Nanobody substitutions at a helical face of adenylyl-sulfate kinase

This site on an Actinomycetes adenylyl-sulfate kinase posed a problem of mixed chemistry. Its helices set small and hydrophobic residues among arginines and carboxylates, so a binder had to cover nonpolar surface while accommodating both signs of charge. Nothing here was made or assayed; all structures and binding effects were computed.

Target sequence: MTQKPVLVVLGGLPGSGKTTLARELARATRAVHVRIDTLEQAIVQSSLAVPDAAEAGYAAGARVALDNLRLGLPVVADCVNPVRASQEGWRGVADEAGVRIVEVHVVCSDPVEHRRRVEERVADIPGHRQPTWSDVASRSLDAWPEATVVDTAGRSPAALADEVRALVG

Starting nanobody: QVQLVESGGGLVQPGRSLRLSCAASGYTEDYFLIAWYRQAPGKQRELVASISSGGRTYYADSVKGRFTISRDNGKNTVYLQMNSLKPEDTAVYYCNVYFFGYWGQGTQVTVSS

Predicted complex (target, then binder):
Amino acid sequence: MTQKPVLVVLGGLPGSGKTTLARELARATRAVHVRIDTLEQAIVQSSLAVPDAAEAGYAAGARVALDNLRLGLPVVADCVNPVRASQEGWRGVADEAGVRIVEVHVVCSDPVEHRRRVEERVADIPGHRQPTWSDVASRSLDAWPEATVVDTAGRSPAALADEVRALVG
Amino acid sequence: QVQLVESGGGLVQPGRSLRLSCAASGYTEDYFLIAWYRQAPGKQRELVASISSGGRTYYADSVKGRFTISRDNGKNTVYLQMNSLKPEDTAVYYCNVYFFGYWGQGTQVTVSS
């Protein structure tokens, strides 16, 4: 019998290091990486001609996560997770799949490094408009008390992935 | 496709109760989360309460202790019991399936003397 998979949700502001950590963790654990930015850009750039994805990226991501969890595959969800509804929604996915959830709020506590990361980012999704530091600095996030905070300032992605793997158990 | 129909709104005096219903049709077990939102005139829509398929609940601080969300497993209906209503609760109340774009039509709740 295979062990039940875990849903890991890595949330945080752009430039926090969450996607780098998500990739490292997914490689180490052979998890399916569900990146909401990727889904949103695909939707916005489609012939649907919508100005933004609204909730559609999270909607699609939640269903992809559920499908893969049901196949016994671990999932790393990678998103800003900015509102209580999205936080509760991921918990709903785990409930529906009958799996454990690990919620991680990824931050960069060094504001100089965080700004540098935002301003020096190279787009890895074709056509994706990168946020400015002003966009990031002014962004308000709902409280996410269930999440473990992981600080990426001055730390390697591999060390951070090991820390998150320890949370998974 | 899941369709959601809200009902139970109305005009009530402060301190009274209302029970809102959200009936789902075209049901699938992939709801994840059904939520009540409200929107007062000139305000942004806000999350009021939610319930997951496993029964996990969430309440906004402004309604905690006064509102109760529940689910009737046999009828695919979600309820919002609203007790001790205040004028500040006046809004159109919407039912929504988390992140699947399924909004109900909304039901008006007005709390005034």
């Amino acid at each position: 019998m295979t062990q039940k998979p875990v849903l890991v949700v890595l949330g945080g502001l752009p430039g926090s290091g969450k996607t780098t950590l998500a990739r490292e963790l997914a490689r180490a654990t052979r998890a399916v990486h569900v990146r909401i930015d990727t889904l949103e850009q695909a939707i916005v750039q489609s012939s649907l001609a919508v100005p933004d994805a609204a909730e559609a990226g999270y909607a699609a991501g939640a269903r992809v996560a559920l499908d893969n969890l049901r196949l016994g595959l671990p999932v790393v969800a990678d998103c800003v997770n900015p509102v209580r509804a999205s936080q509760e929604g991921w918990r709903g996915v785990a409930d529906e799949a009958g799996v454990r959830i690990v919620e991680v709020h990824v931050v960069c506590s060094d504001p100089v490094e965080h700004r540098r990361r935002v301003e020096e980012r190279v787009a890895d999704i074709p056509g994706h408009r990168q946020p400015t530091w002003s966009d990031v600095a002014s962004r308000s996030l709902d409280a996410w008390p269930e999440a473990t905070v992981v600080d990426t300032a001055g730390r390697s992605p591999a060390a951070l992935a090991d820390e998150v793997r320890a949370l998974v158990g | 496709q899941v369709q959601l129909v809200e009902s139970g709104g109305g005009l009530v005096q402060p301190g009274r109760s209302l029970r809102l219903s959200c009936a789902a049709s075209g049901y699938t077990e992939d709801y994840f989360l059904i939520a009540w939102y409200r929107q007062a005139p000139g305000k942004q829509r806000e999350l009021v309460a939610s319930i997951s398929s496993g029964g996990r609940t969430y309440y906004a601080d402004s309604v905690k202790g006064r509102f109760t969300i529940s689910r009737d497993n046999g009828k695919n209906t979600v309820y919002l019991q609203m007790n001790s209503l205040k004028p500040e609760d006046t809004a159109v109340y919407y039912c929504n399936v988390y992140f699947f774009g399924y909004w109900g039509q909304g039901t008006q709740v007005t709390v005034s003397s």

Numbering ran sequentially along each chain, without an antibody numbering scheme. Every substitution was in the binder, and each design was built from and compared with the current lead, initially the starting nanobody.

The first design was F32->Y/Y58->F. In CDR1, F32 lay against target A62, R63, L66, G92, V93 and E96; in CDR2, binder Y58 rested on target R84 and E88. The modelled interface deteriorated sharply, and no reliable pose emerged. Burying a hydroxyl at 32 or removing one at 58 could have been responsible.

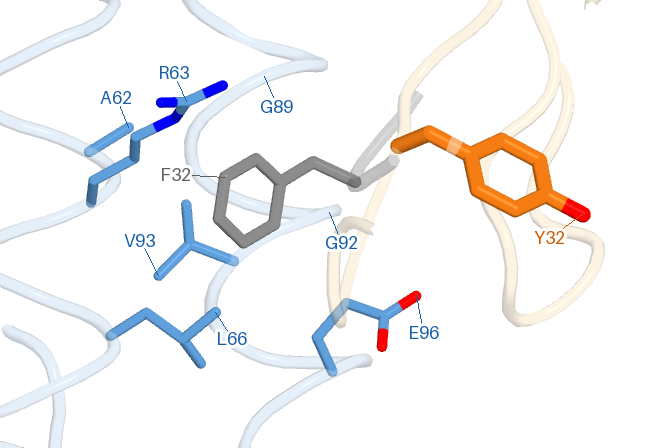
F32->Y near target A62, L66 and V93, with the old side chain gray, the new one orange and target residues blue. Dashes in these pictures mark polar contacts in a single prediction; the text counts only contacts that most of the models share.

S52->T altered a CDR2 serine that touched and hydrogen-bonded to target D95. The modelled interface improved greatly, and this became the current lead. Threonine kept the bond and reached target G92. Its extra methyl probably filled space over the glycine, which has no side chain to cover the helix backbone.

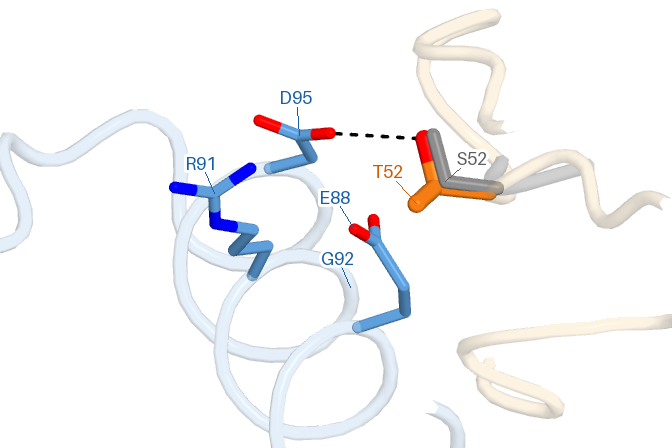
S52->T beside target G92 and D95.

F32->L replaced the ring lying across the target patch around L66 and V93. This was expected neither to help nor to hurt, and F32 stayed. Leucine lost target A62 and L66 but retained R63, G92, V93 and E96, suggesting that a smaller hydrophobe could cover enough of the patch.

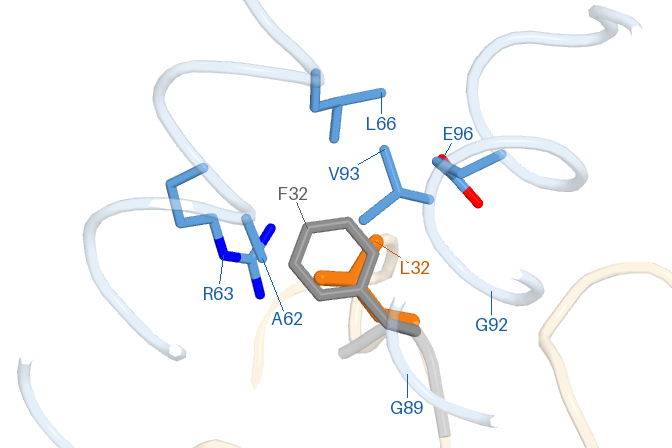
F32->L with target A62, L66, G92 and V93.

Next came F32->Y/L33->F/G54->F. Besides F32 on its patch, this changed L33, which leaned on target E88, and G54, which grazed target D95. The combination was expected to hurt badly, and the binder could not be placed with confidence. Crowding was plausible, as every side chain grew. F32->Y had now appeared in two designs without a dependable pose, though never alone.

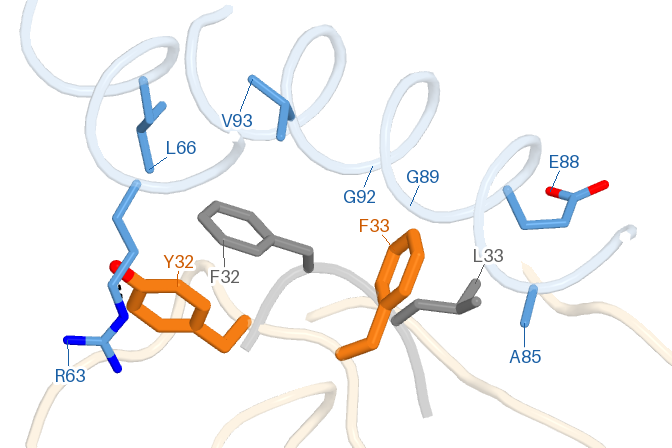
F32->Y/L33->F near target L66, E88 and V93.

Y58->I exchanged the binder ring resting on target R84 and E88 for a branched aliphatic group. Here the modelled interface deteriorated severely, leaving no trustworthy pose. Isoleucine presumably could not replace the tyrosine's reach or its flat face against those long charged side chains.

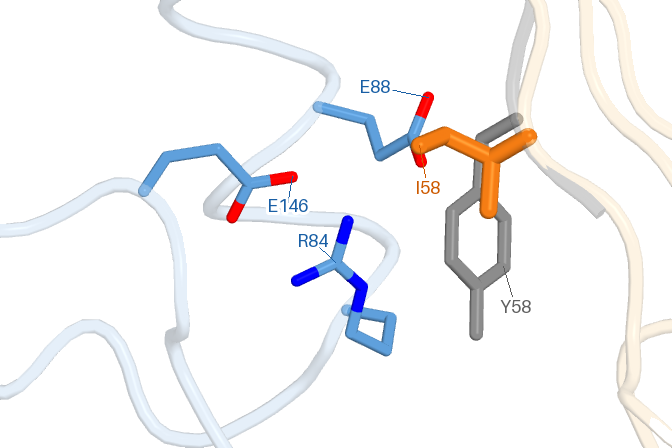
Y58->I near target R84 and E88.

D30->E lengthened a CDR1 acid that formed salt bridges with target R63 and R70, hydrogen-bonded to R63 through backbone, and touched L66 and the like-charged E96. The modelled interface was essentially unchanged, so D30 remained. Glutamate preserved the backbone bond and R70 bridge, lost the R63 bridge and L66 contact, and still sat against E96. The exact salt-bridge arrangement seemed to matter little.

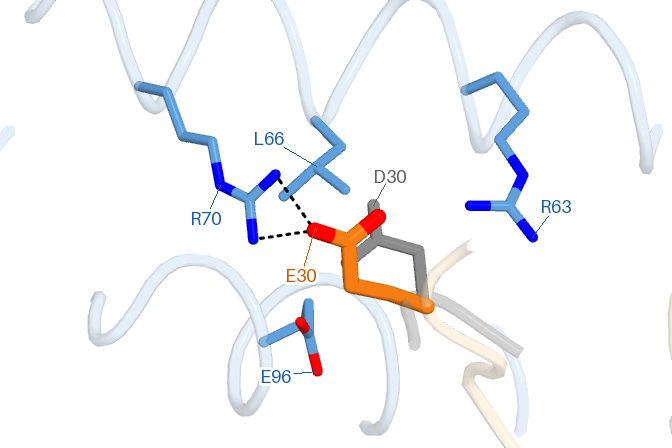
D30->E with target R63, R70 and E96.

D30->I/L33->V removed that acid from target R63 and R70 and shortened the leucine on target E88. The pair was expected to hurt and was dropped. I30 only brushed R63, V33 made marginal contact with target E88, G89 and G92, and framework L47 left target A85. Losing the polar interactions at 30 was a likely cost, although neither substitution was isolated.

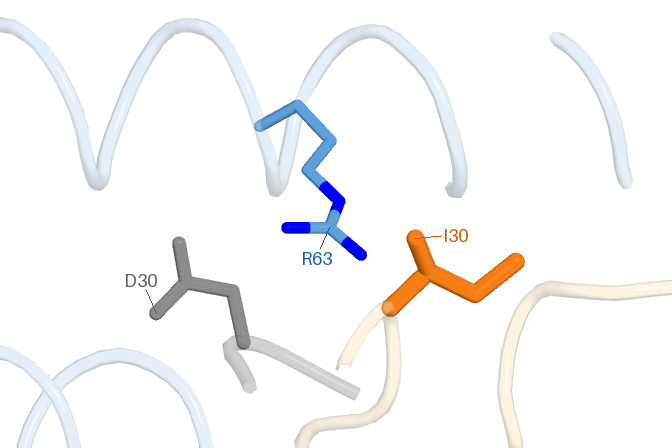
D30->I near target R63, with the old binder overlaid on the new pose.

L33->Y/F100->I changed the leucine against target E88 and a CDR3 ring that skimmed target E55 and R63. The modelled interface deteriorated, and the current lead stood. Y33 touched target E88 and G89 and hydrogen-bonded to the backbone of A85, while I100 found no stable contact. These contacts did not readily explain the decline.

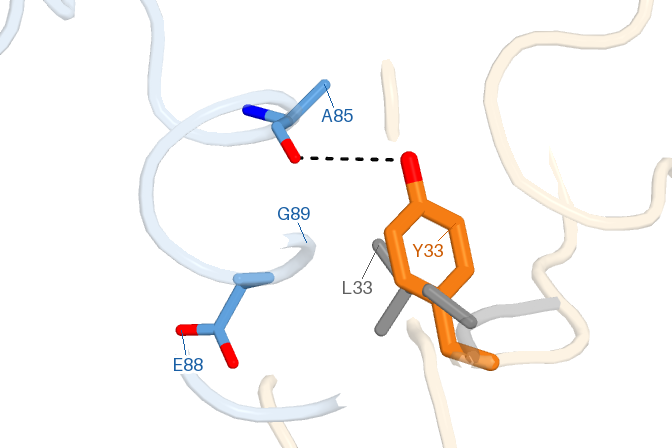
L33->Y with target A85, E88 and G89.

In F99->M/F100->E, the rings replaced were F99, seated on target Y58, A59, A62 and G89, and its lightly engaged neighbor F100. The modelled interface held about level, and neither substitution was kept. M99 met target E55, Y58, A59 and S86, E100 hardly reached E55, and binder L47 and Y98 both lost target A85. A flexible hydrophobe apparently could serve at 99.

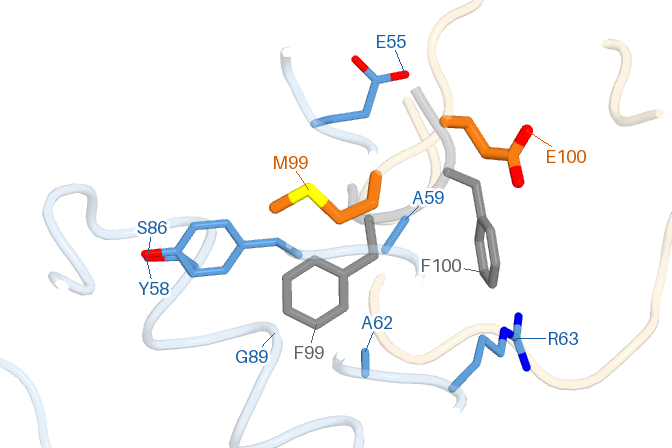
F99->M/F100->E near target E55, Y58, A59 and S86.

Y58->R put a positive charge in place of the binder tyrosine on target R84 and E88. It was expected to hurt greatly and was rejected. R58 instead formed a salt bridge with target D95, the pose shifted, and binder D30 lost its bridge to target R70. As with isoleucine, giving up the ring seemed costly, and a new ion pair did not compensate.

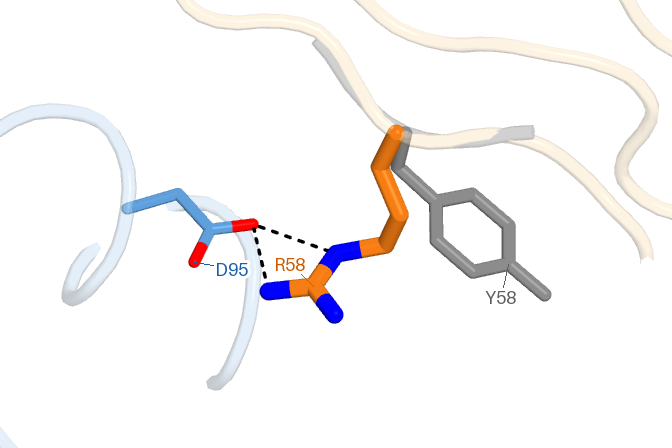
Y58->R and target D95, with the old binder overlaid on the new pose.

L33->V/Y98->I trimmed the leucine on target E88 and a CDR3 tyrosine spanning target A85, S86 and G89. With these the modelled interface improved, giving a new current lead. V33 settled on G89 and I98 on A85; binder F99 gained target S86 and F100 gained A59, although D30 and L47 lost some contacts. Smaller side chains may have let CDR3 sit closer. The gain belonged to the pair, but it suggested that D30->I had been the liability when valine first appeared.

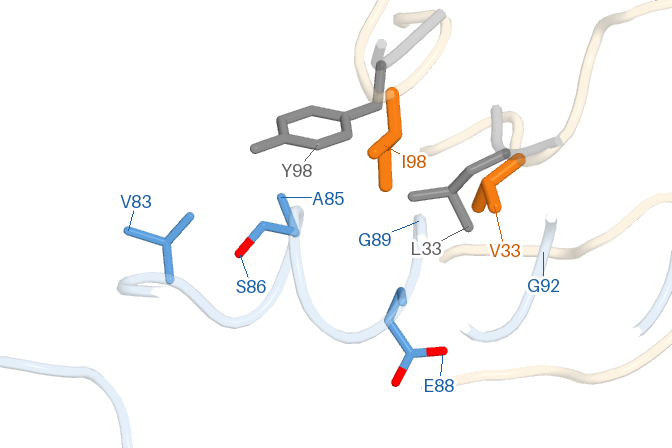
L33->V/Y98->I with target A85, E88 and G89.

F32->Q/V33->N/T52->H placed polar groups at the F32 patch, the valine on target G89 and the threonine over target G92 and D95. The modelled interface deteriorated, and the design was set aside. N33 and H52 hydrogen-bonded to the backbone of target E88 and G92, respectively, but Q32 retained only target E96. The bonds from binder 52 to D95 and binder S53 to E96 disappeared. The new bonds probably could not repay these losses and the uncovered nonpolar surface.

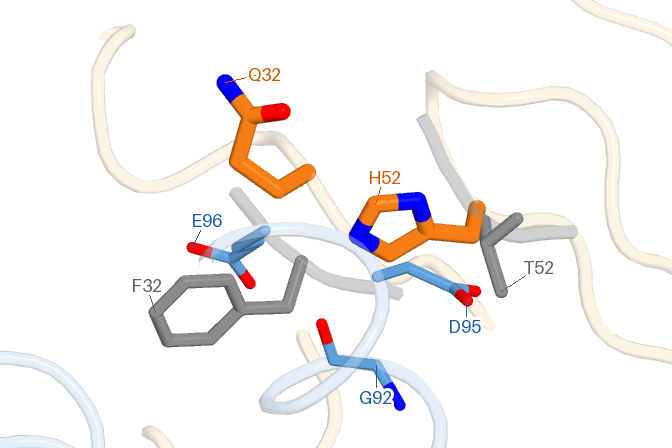
F32->Q/T52->H near target G92, D95 and E96, with the old binder overlaid on the new pose.

S50->H enlarged a CDR2 serine that had only slight contact with target E88. The modelled interface deteriorated markedly, so serine stayed. Histidine pressed against E88 and hydrogen-bonded to it, which left the result unexplained by contacts. Crowding or the cost of burying polar groups may have outweighed the bond.

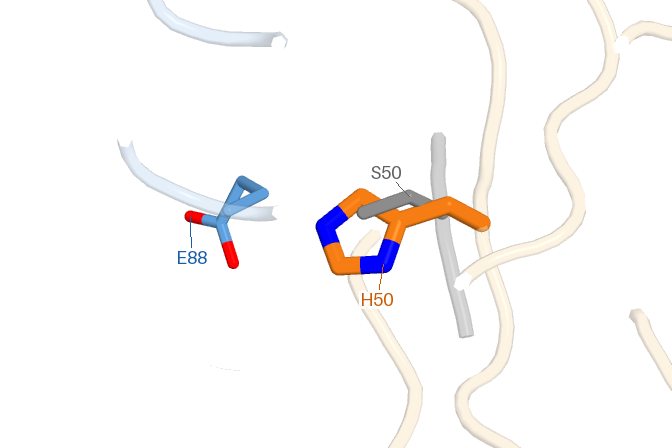
S50->H beside target E88.

F99->W/F100->T/G101->P reworked CDR3. In the current lead, F99 lay on target Y58, A62, S86, G89 and W90, F100 touched target A59 and R63, and G101 grazed target E55. The set was expected to help and became the current lead. W99 kept the phenylalanine's partners and added A59, while T100 and P101 only skimmed E55. Binder D30 regained its backbone bond to R63, and V33 met E88. The indole may have filled the space between helices better, and proline may have stiffened the loop, but their contributions were not separated.

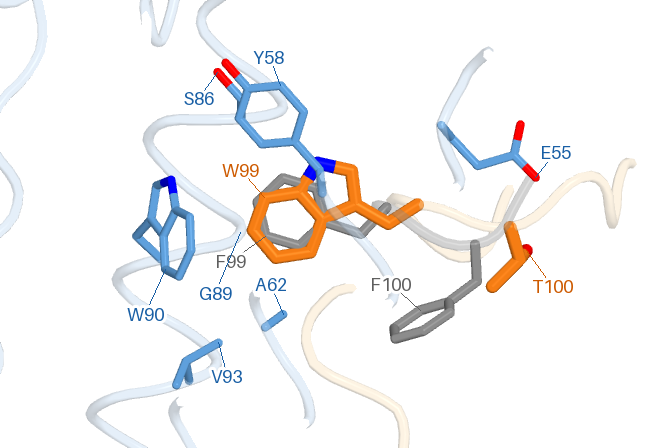
F99->W/F100->T with target Y58, A62, G89 and W90.

F32->L was then revisited on this background, where the ring still covered the target patch around L66 and V93. Again the modelled interface scarcely changed, and F32 was retained. Leucine gave up target A62 and L66 as before, while binder T52 recovered close contact with target D95. The tolerance for leucine thus appeared to survive the CDR3 changes.

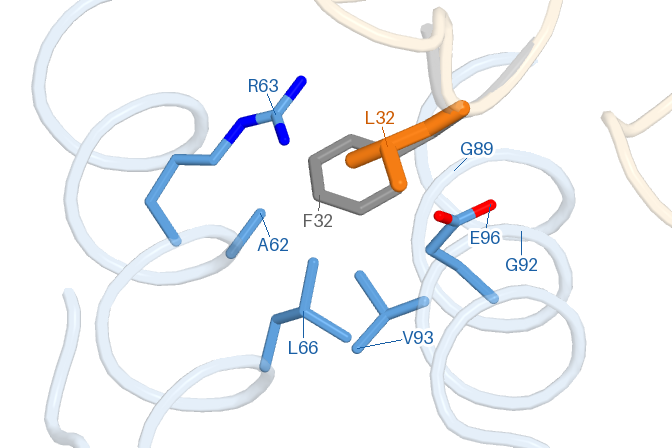
F32->L with target A62, R63, L66 and V93.

The best design overall carried L33->V/S52->T/Y98->I/F99->W/F100->T/G101->P. Its interface was confidently modelled and greatly improved over the start.

Final nanobody: QVQLVESGGGLVQPGRSLRLSCAASGYTEDYFVIAWYRQAPGKQRELVASITSGGRTYYADSVKGRFTISRDNGKNTVYLQMNSLKPEDTAVYYCNVIWTPYWGQGTQVTVSS

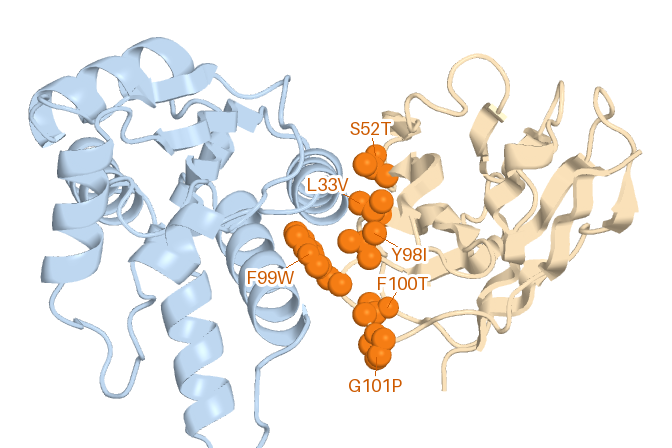
The whole final complex, with the target pale blue, the binder pale orange and side chains that differ from the start as orange spheres.

The predictions favored hydrophobic cover at the center of this site: phenylalanine or leucine at binder 32 over target G92 and V93, and a large hydrophobe at 99, tryptophan in the best design, against target Y58, A62 and W90. Compact valine and isoleucine at binder 33 and 98 worked as a pair. Among the charged residues, the models preferred threonine at binder 52, bonded to target D95, and tyrosine at binder 58, on target R84 and E88. An acid at binder 30 was also favored, though its salt bridges were absent from the best design. Binder S53 and R56, never varied, supplied a hydrogen bond to target E96 and a salt bridge to D95.

The predictions argued against isoleucine or arginine at binder 58 and histidine at 50. Less certainly, because they came only in combinations, they disfavored polar groups at binder 32 and aromatic rings at 33. An added hydrogen bond or salt bridge was not enough to improve the modelled interface when it came with a bulkier side chain or displaced existing packing.